How does an antibody hold a surface where oily side chains lie among charges of both signs and loops of polar backbone? Burying hydrocarbon is generally favorable, but every polar group stripped of water needs a new partner. That is the problem posed by this site on a DUF2922 domain-containing protein from Anaerococcus.

The target sequence, which may be one domain of the protein, is: MDNRKLKLYFKDASQNQKSISVDYPKTDYTPDELRSAMDRMLASNVLTTKFGTVTLKDKAELETITKRVLEIV

The starting binder, an antibody Fv, is: VH: QVELVQSGAEVKKPGESLKISCKGSGYTSTNTLIGWVRQAPGKGLEWMGEIYPHNSYAEYSPSFQGQVTISADKSISTAYLQWSSLKASDTAMYYCARHRVARFSIPYWGQGTLVTVSS VL: DIALTQPASVSGSPGQSITISCTGTSSDVGRRFDVSWYQQHPGKAPKLMIYEDSSRSSGVSNRFSGSKSGNTASLTISGLQAEDEADYYCSSLDKDYTHFVFGGGTKLTVL

Predicted starting complex, target first:
Amino acid sequence: MDNRKLKLYFKDASQNQKSISVDYPKTDYTPDELRSAMDRMLASNVLTTKFGTVTLKDKAELETITKRVLEIV
Amino acid sequence: QVELVQSGAEVKKPGESLKISCKGSGYTSTNTLIGWVRQAPGKGLEWMGEIYPHNSYAEYSPSFQGQVTISADKSISTAYLQWSSLKASDTAMYYCARHRVARFSIPYWGQGTLVTVSS
Amino acid sequence: DIALTQPASVSGSPGQSITISCTGTSSDVGRRFDVSWYQQHPGKAPKLMIYEDSSRSSGVSNRFSGSKSGNTASLTISGLQAEDEADYYCSSLDKDYTHFVFGGGTKLTVL
């Protein structure tokens, strides 16, 4: 299975960060795709911190996790 | 694996109300969306709209705005499609579908609910 | 809004290759859009076959391949089999990435 995740980061009005992880992301993203997805999430108000809803886009990352099995004797 | 299980077929008369259901998993996740797709007999697929089950925020395709209500109850992992007053033209197969934020394809589909509206 | 145009029907004989086209409108020029392809047998739910233009969904035979050039996406089925007889739909998001748009569908007949 693909161990990649798209991480979308947002901030509330007080600069507290909130993120979501999206499993099985696309291989790559255009800026327009990322901005649109993040703007839709802001409009939906689905993400909150203890201080309220997020209001700002912060960053997006494609995260790849690889594992190497090591010998044990 | 994700499984979406829809309520059974319905036979209704014009003017009656109806609420059909789609039970699944992951409805507490903020990145999960549940959509509804209409397929009239012998016709193609039409996207009706979708909902974030986490907070019940719904969006509709322009053609379906004001025509149906999409809702969810995340505590029982169920999304709903609802009509207040059915028309004969609402006769169709209705599929629920699950996808994720920033994904542009639909990997999981329910089995469909046939709705028949006739006098 | 985006329109996706597919041929109404295509046919082929067992063992042949066939291609189904999906063409977006000229208003899509300069926009990147992902195309996905769905197979639907009579009375069954659609099944995702291809996503991101050319990636096969899990469990889909390598006889199915997708491609895109300009505004036209193509689904190619090689080594055609009787079980491939179905309706095929392409799909993309609209120009504002707010909802899915489906092509009109293509009926594949295996003769």

HC and LC mark the binder's heavy and light chains, and numbering runs sequentially along each. Nothing here has been assayed: structures and binding outcomes alike are computed. Each variant is built on the best design so far, the incumbent, and compared with it.

What is the expected outcome of HC Glu59Arg with HC Ala102Tyr?

Result: Binding is likely impaired, so the start remains the incumbent. There, HC Glu59 forms a salt bridge with target Arg40, and HC Ala102 makes a backbone hydrogen bond to target Tyr29. The variant cannot be placed reliably. An arginine facing another arginine is a plausible liability, though neither swap is tested alone.

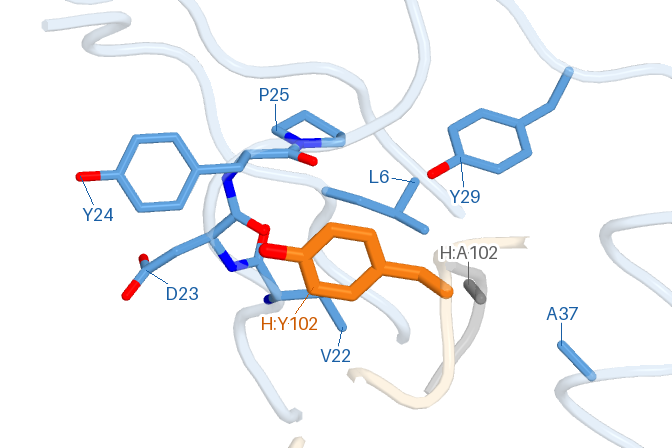
HC Ala102Tyr is overlaid on the incumbent's pose, with the old side chain gray, the new one orange, and target residues including Leu6, Val22 and Tyr29 blue. These views use one predicted model apiece and draw its polar contacts as dashes; the text follows the consensus of the predictions, so the two can differ.

Is HC Arg103Leu with LC Asp34Trp worth synthesizing for tighter binding?

Result: No, it is predicted to bind worse. In the incumbent, HC Arg103 hydrogen-bonds to the backbone of target Tyr24, and LC Asp34 pairs with target Lys26. Neither replacement can make the same bond, but without a trustworthy pose that explanation is an inference.

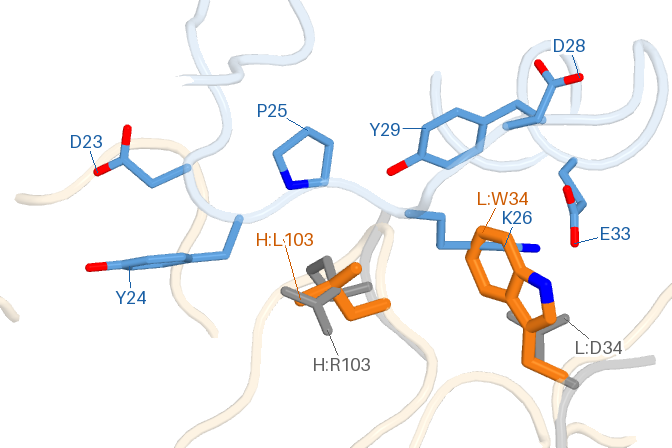
LC Asp34Trp and HC Arg103Leu are overlaid on the incumbent's pose near target Tyr24, Lys26 and Glu33.

How does HC Tyr52Glu with LC Glu52Leu look for binding?

Result: Poor; predicted binding deteriorates. HC Tyr52 rests against target Ser44, while LC Glu52 hydrogen-bonds to the side chain and backbone of target Thr27. The variant's placement is uncertain, and losing either the ring or the carboxylate could be responsible.

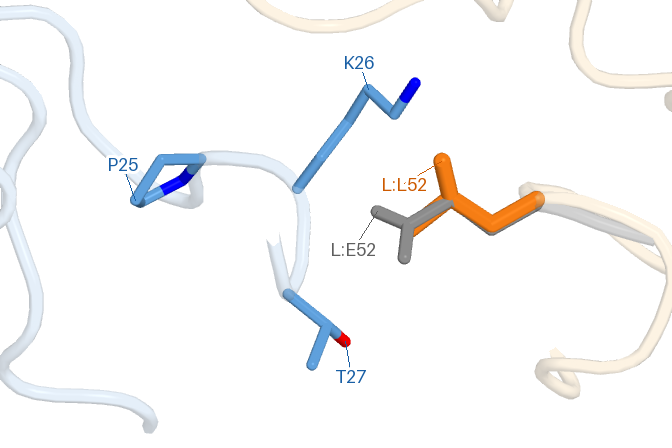
LC Glu52Leu is overlaid on the incumbent's pose beside target Pro25, Lys26 and Thr27.

Would HC Ser105Arg be a gain or a loss?

Result: A predicted gain, and this variant becomes the incumbent. Neither residue at this CDR-H3 position touches the target consistently, and LC Glu52 even loses its hydrogen bonds to target Thr27. The contacts do not explain the improvement.

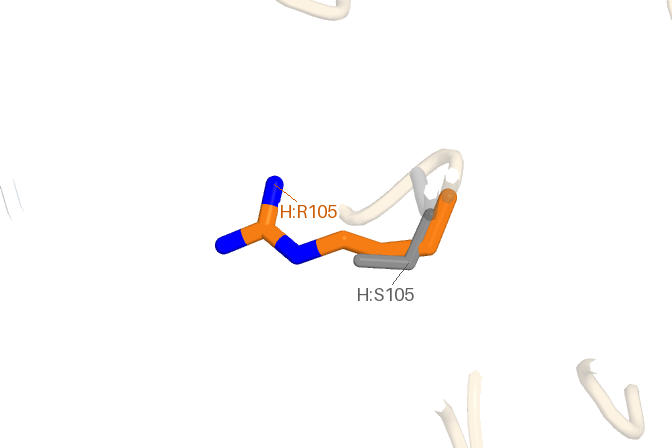
HC Ser105Arg is shown with no target residue close enough to draw.

How do HC Thr30Trp, HC Glu50Trp and HC Tyr57Gln together affect the favorability of binding?

Result: Computed favorability drops sharply. HC Thr30 lies against target Val46 and Leu47, HC Glu50 pairs with target Arg40, and HC Tyr57 meets target Ser44. No dependable pose emerges for the variant. Crowding by the tryptophans and loss of the salt bridge are both reasonable suspects.

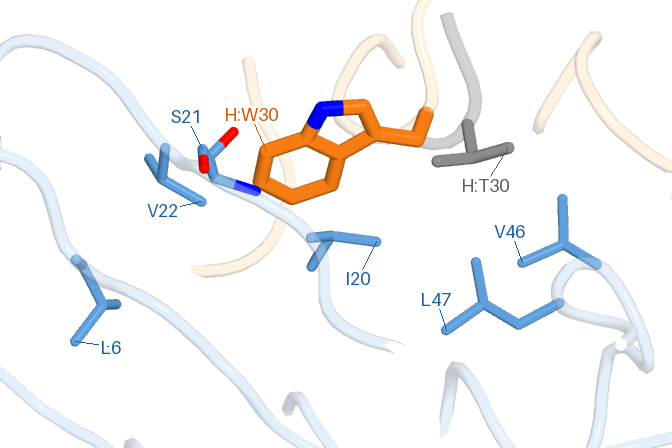
HC Thr30Trp is overlaid on the incumbent's pose near target Ile20, Val46 and Leu47.

Do HC Tyr52Trp, HC Val101Ile and HC Ala102Tyr weaken or strengthen the grip?

Result: They greatly strengthen the predicted grip, and all are carried forward. HC Tyr102 keeps alanine's backbone bond to target Tyr29 and reaches into a hydrophobic pocket between the target's strands and helix, lined by Leu6, Leu8, Val22, Leu34, Ala37, Met38 and Met41. HC Trp52 adds target Met41 to the old ring's contacts, while HC position 101 shifts from target Met41 to Ala37.

Filling the pocket is an attractive explanation, but the swaps share the credit. The same tyrosine lost alongside HC Glu59Arg, so its company matters.

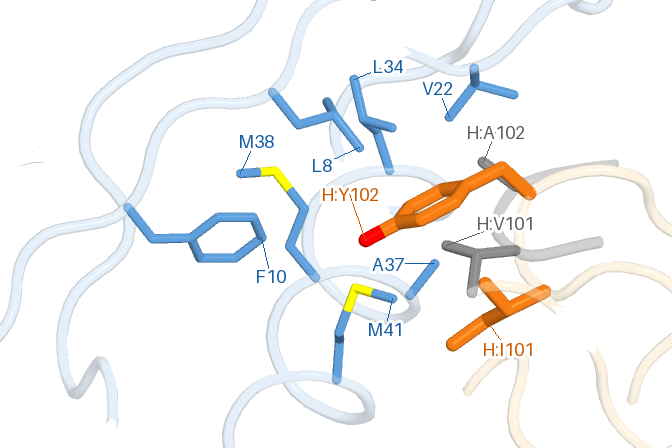
HC Ala102Tyr and HC Val101Ile appear with target residues including Leu8, Leu34, Ala37 and Met41.

What should we expect from HC Tyr57His with LC Asp34Tyr?

Result: Binding is predicted to be severely impaired. The incumbent sets HC Tyr57 against target Ala43 and Ser44 and pairs LC Asp34 with target Lys26. The variant has no reliable pose, though a smaller ring and a missing negative charge could each contribute.

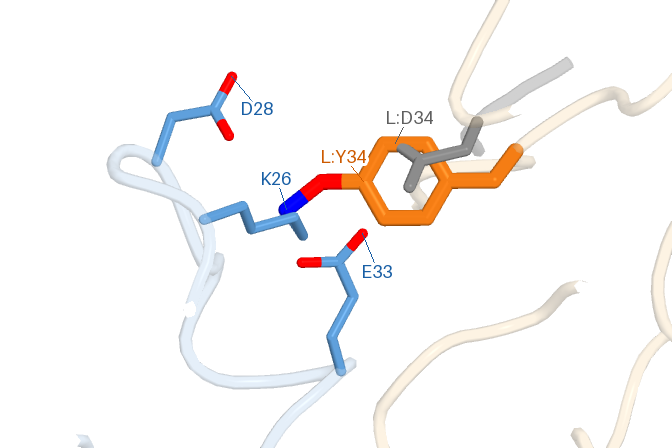
LC Asp34Tyr is shown with target Lys26, Asp28 and Glu33.

Is HC Thr30Ile with HC Arg100Asn worth making?

Result: Yes, predicted binding improves, giving a new incumbent. HC Ile30 touches target Val46 and Leu47 as threonine did, and pure hydrocarbon plausibly suits those neighbors better. HC Asn100 gives up arginine's bond to the backbone of target Asp23 and only grazes Val22. Meanwhile, HC Asn31 regains a bond to the backbone of target Ser21. Either swap could be behind the gain.

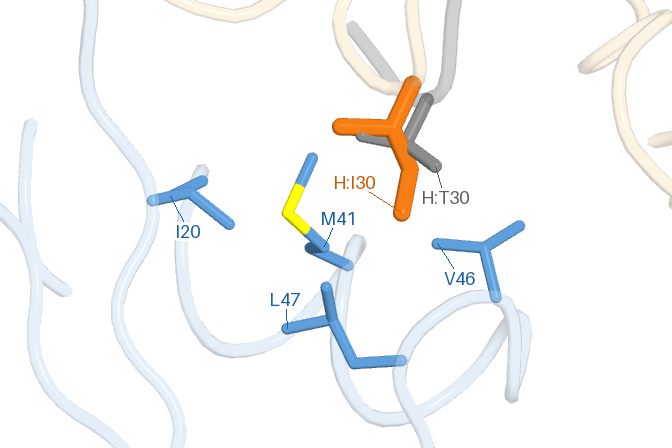
HC Thr30Ile appears with target Ile20, Met41, Val46 and Leu47.

How do HC Ile101Phe and HC Tyr102Asp look as a pair?

Result: Very poor; modelled binding deteriorates steeply. HC Phe101 reaches more hydrophobic residues than isoleucine did, including target Leu8 and Met41. HC Asp102 hydrogen-bonds to target Tyr29 but loses tyrosine's contacts along the helix. A charge in this oily pocket probably costs more than phenylalanine can repay.

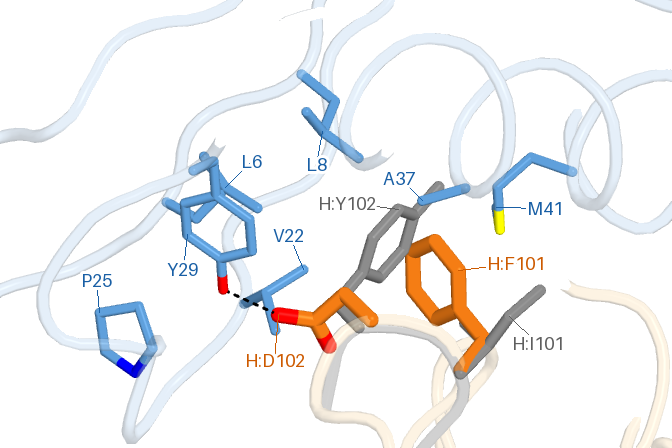
HC Tyr102Asp and HC Ile101Phe appear with target residues including Leu8, Val22, Tyr29 and Met41.

Would HC Thr32Asp with HC Arg103Ala be a gain or a loss?

Result: A computed gain, and both swaps join the incumbent. HC position 32 has no lasting contact before or after. HC Ala103 surrenders arginine's bond to the backbone of target Tyr24, and HC Arg105 now bonds to that backbone instead. Trimming one arginine may make room for the other, although the swaps are not separated.

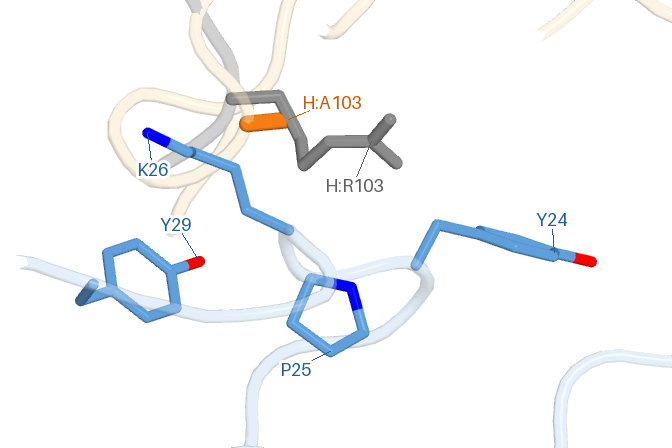
HC Arg103Ala is shown with target Tyr24, Pro25, Lys26 and Tyr29.

What does LC Glu52Val do to the favorability of binding?

Result: It is predicted to go down. Valine still leans on target Lys26 but loses glutamate's contact with Thr27, including the side-chain and backbone hydrogen bonds. This lone swap suggests that the target loop prefers a hydrogen-bonding partner with some reach.

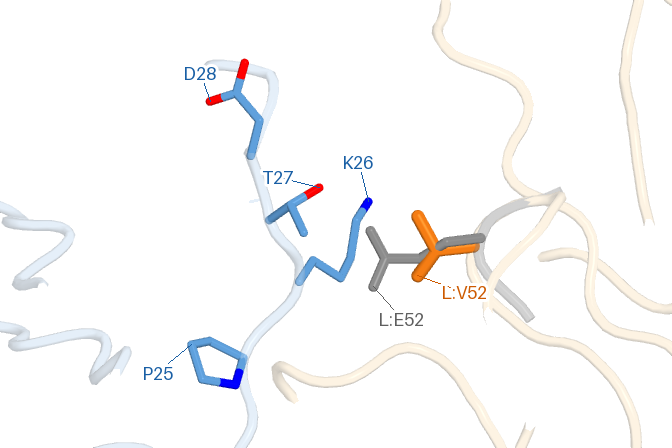
LC Glu52Val appears beside target Pro25, Lys26, Thr27 and Asp28.

Do HC Asn31Leu, HC Tyr57His and HC Arg105Ser tighten or loosen the grip?

Result: They loosen the modelled grip. HC Leu31 trades a bond to the backbone of target Ser21 for contact with Val22 and Met41. HC His57 keeps target Ser44 but loses Ala43, and HC Ser105 lets go of target Tyr24. The added hydrophobic contact apparently fails to cover these losses.

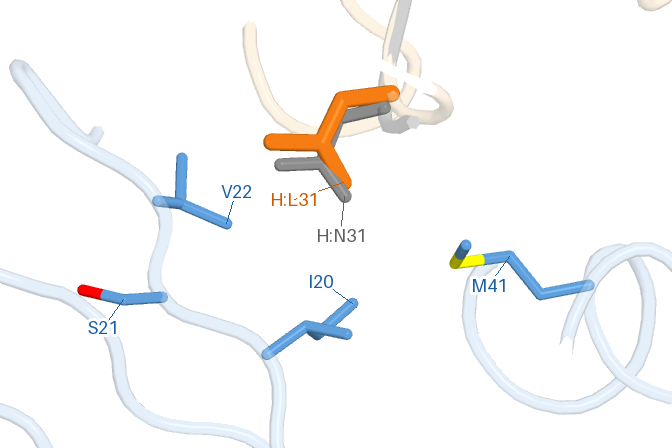
HC Asn31Leu is shown with target Ile20, Ser21, Val22 and Met41.

What is the forecast for HC Trp52Val, HC Asn55His and LC Arg32Lys together?

Result: Binding is expected to be much weaker. Where HC Trp52 spans target Arg40, Ser44 and Val46, valine reaches only Ser44. HC His55 bonds to the target backbone at Asn45 instead of Ser44, and LC Lys32 loses arginine's contact with target Glu33. Thinner packing is a likely cause, with no single swap isolated.

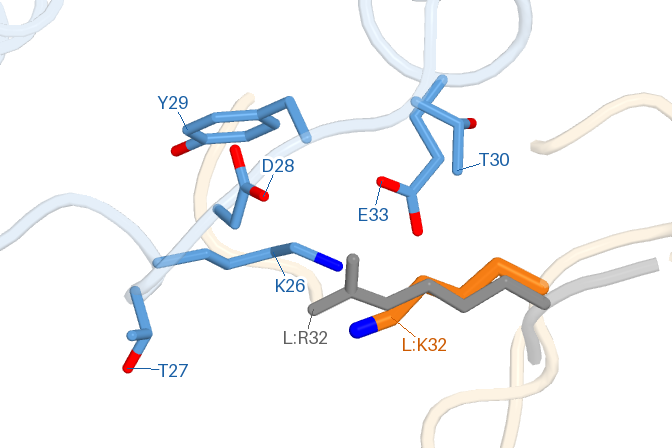
LC Arg32Lys appears with target residues including Lys26, Thr30 and Glu33.

Is HC Glu59Pro worth synthesizing?

Result: No, it is predicted to bind worse. Glutamate's salt bridge to target Arg40 disappears, and proline makes no sustained contact in its place. Proline may also strain the backbone, but the lost acid is what this variant shares with the earlier HC Glu59Arg.

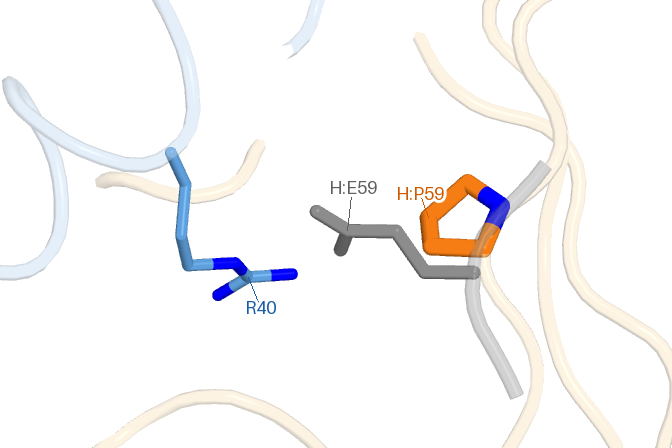
HC Glu59Pro is shown with target Arg40.

How does HC Trp52Asp with LC Glu52His look?

Result: Very poor, with a large fall in predicted binding. The swaps remove the broad ring covering target Arg40, Ser44 and Val46 and the carboxylate bonded to target Thr27. Both losses may matter, but the new pose is too uncertain to interpret.

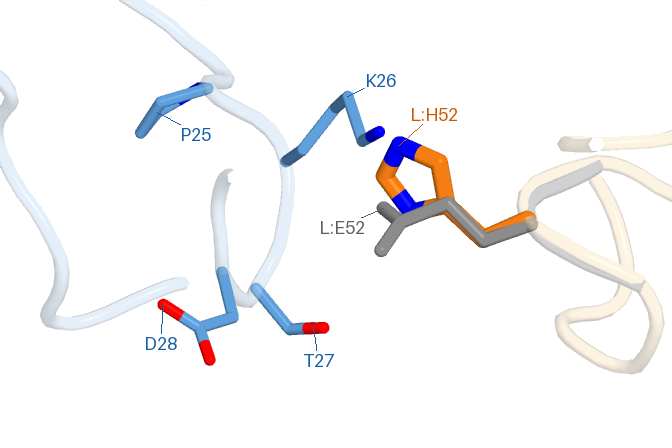
LC Glu52His is overlaid on the incumbent's pose near target Lys26, Thr27 and Asp28.

Would HC Phe104Gln with LC Asp96Gly help or hurt?

Result: It is a predicted loss. HC Phe104 lies against target Lys26 and Glu33, whereas glutamine retains only Lys26. LC Asp96 makes a backbone hydrogen bond to target Ser36, which glycine merely brushes. Reduced packing or a floppier CDR-L3 could account for the decline.

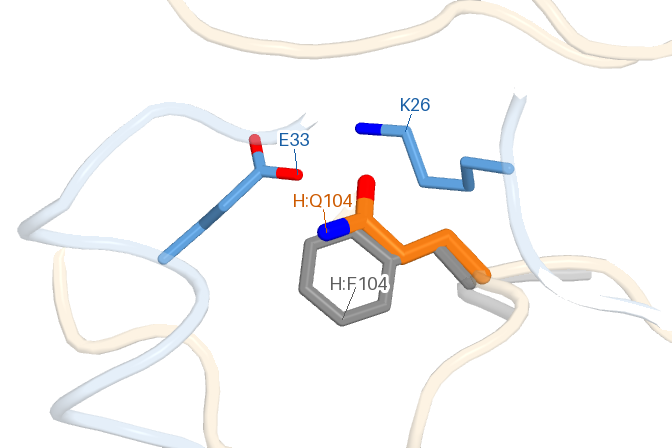
HC Phe104Gln appears with target Lys26 and Glu33.

How is the thermodynamic favorability of binding affected by LC Asp34Leu?

Result: The computed favorability falls. Leucine still touches target Lys26 and removes a negative charge near target Glu33, but it forfeits the salt bridge to that lysine. The attraction seems to outweigh the repulsion, which also fits the variants with tryptophan or tyrosine here.

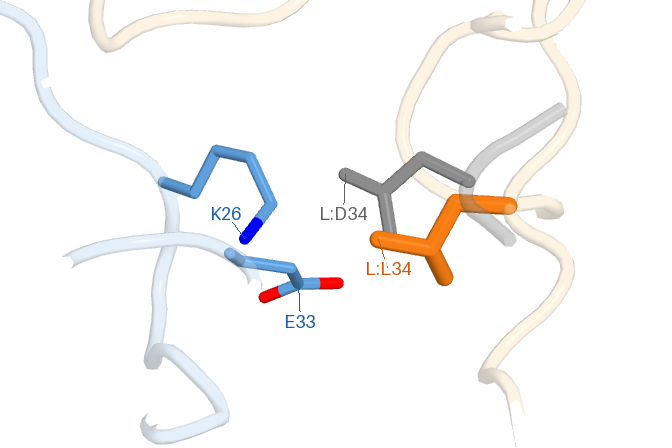
LC Asp34Leu is shown with target Lys26 and Glu33.

Do HC Tyr102Leu, LC Tyr97Phe and LC His99Tyr weaken or strengthen the grip?

Result: They greatly weaken the predicted grip. HC Leu102 keeps the backbone bond to target Tyr29 but no longer reaches Val22, Met38 or Met41. LC Phe97 preserves tyrosine's contacts, and LC position 99 has no regular partner either way. An underfilled pocket is the likeliest reading, though the LC swaps cannot be excluded.

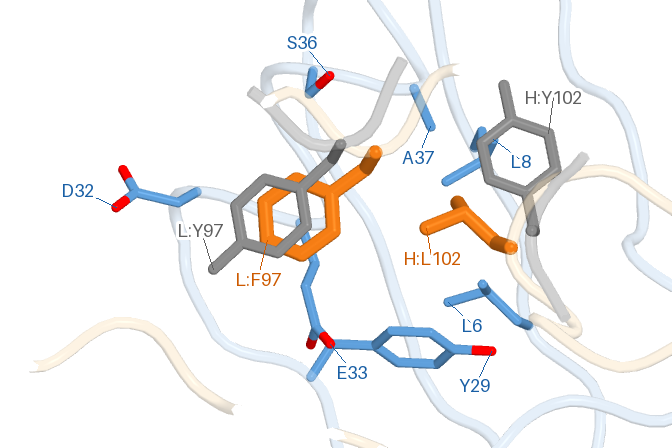
HC Tyr102Leu and LC Tyr97Phe appear with target residues including Leu6, Tyr29, Glu33 and Ser36.

The best design overall is the incumbent established by HC Thr32Asp and HC Arg103Ala, and it is predicted to bind far better than the start. It also carries the HC swaps Thr30Ile, Tyr52Trp, Arg100Asn, Val101Ile, Ala102Tyr and Ser105Arg, with the LC unchanged.

Its sequence is: VH: QVELVQSGAEVKKPGESLKISCKGSGYTSINDLIGWVRQAPGKGLEWMGEIWPHNSYAEYSPSFQGQVTISADKSISTAYLQWSSLKASDTAMYYCARHNIYAFRIPYWGQGTLVTVSS VL: DIALTQPASVSGSPGQSITISCTGTSSDVGRRFDVSWYQQHPGKAPKLMIYEDSSRSSGVSNRFSGSKSGNTASLTISGLQAEDEADYYCSSLDKDYTHFVFGGGTKLTVL

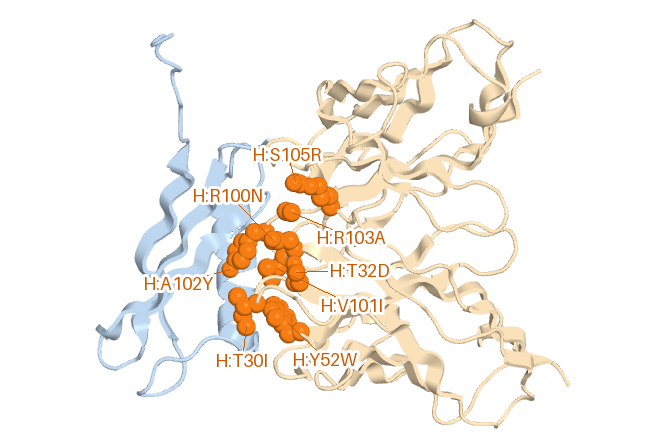
The whole final complex shows the target in pale blue and the binder in pale orange, with side chains that differ from the start as orange spheres.

So what does this target want? The predictions favor a large aromatic, tyrosine, at HC 102, filling the hydrophobic pocket while its backbone bonds to target Tyr29. Around it they favor tryptophan at HC 52 and tyrosine at HC 57 near target Ser44, isoleucine at HC 30 against target Val46 and Leu47, and phenylalanine at HC 104 across target Lys26 and Glu33. These preferences come from combined swaps, so their individual weights are uncertain.

Lone swaps give cleaner support to the polar positions: glutamate at HC 59 for target Arg40, aspartate at LC 34 for target Lys26, glutamate at LC 52 for target Thr27, and arginine at HC 105, which reaches the backbone of target Tyr24 in the best design. That design also keeps HC Glu50 paired with target Arg40, and HC Asn31 and HC Asn55 bonded to the target backbone. The predictions argue against a charged or smaller side chain in the pocket, against shrinking the surrounding rings, and against trading a paired acid for hydrophobic bulk.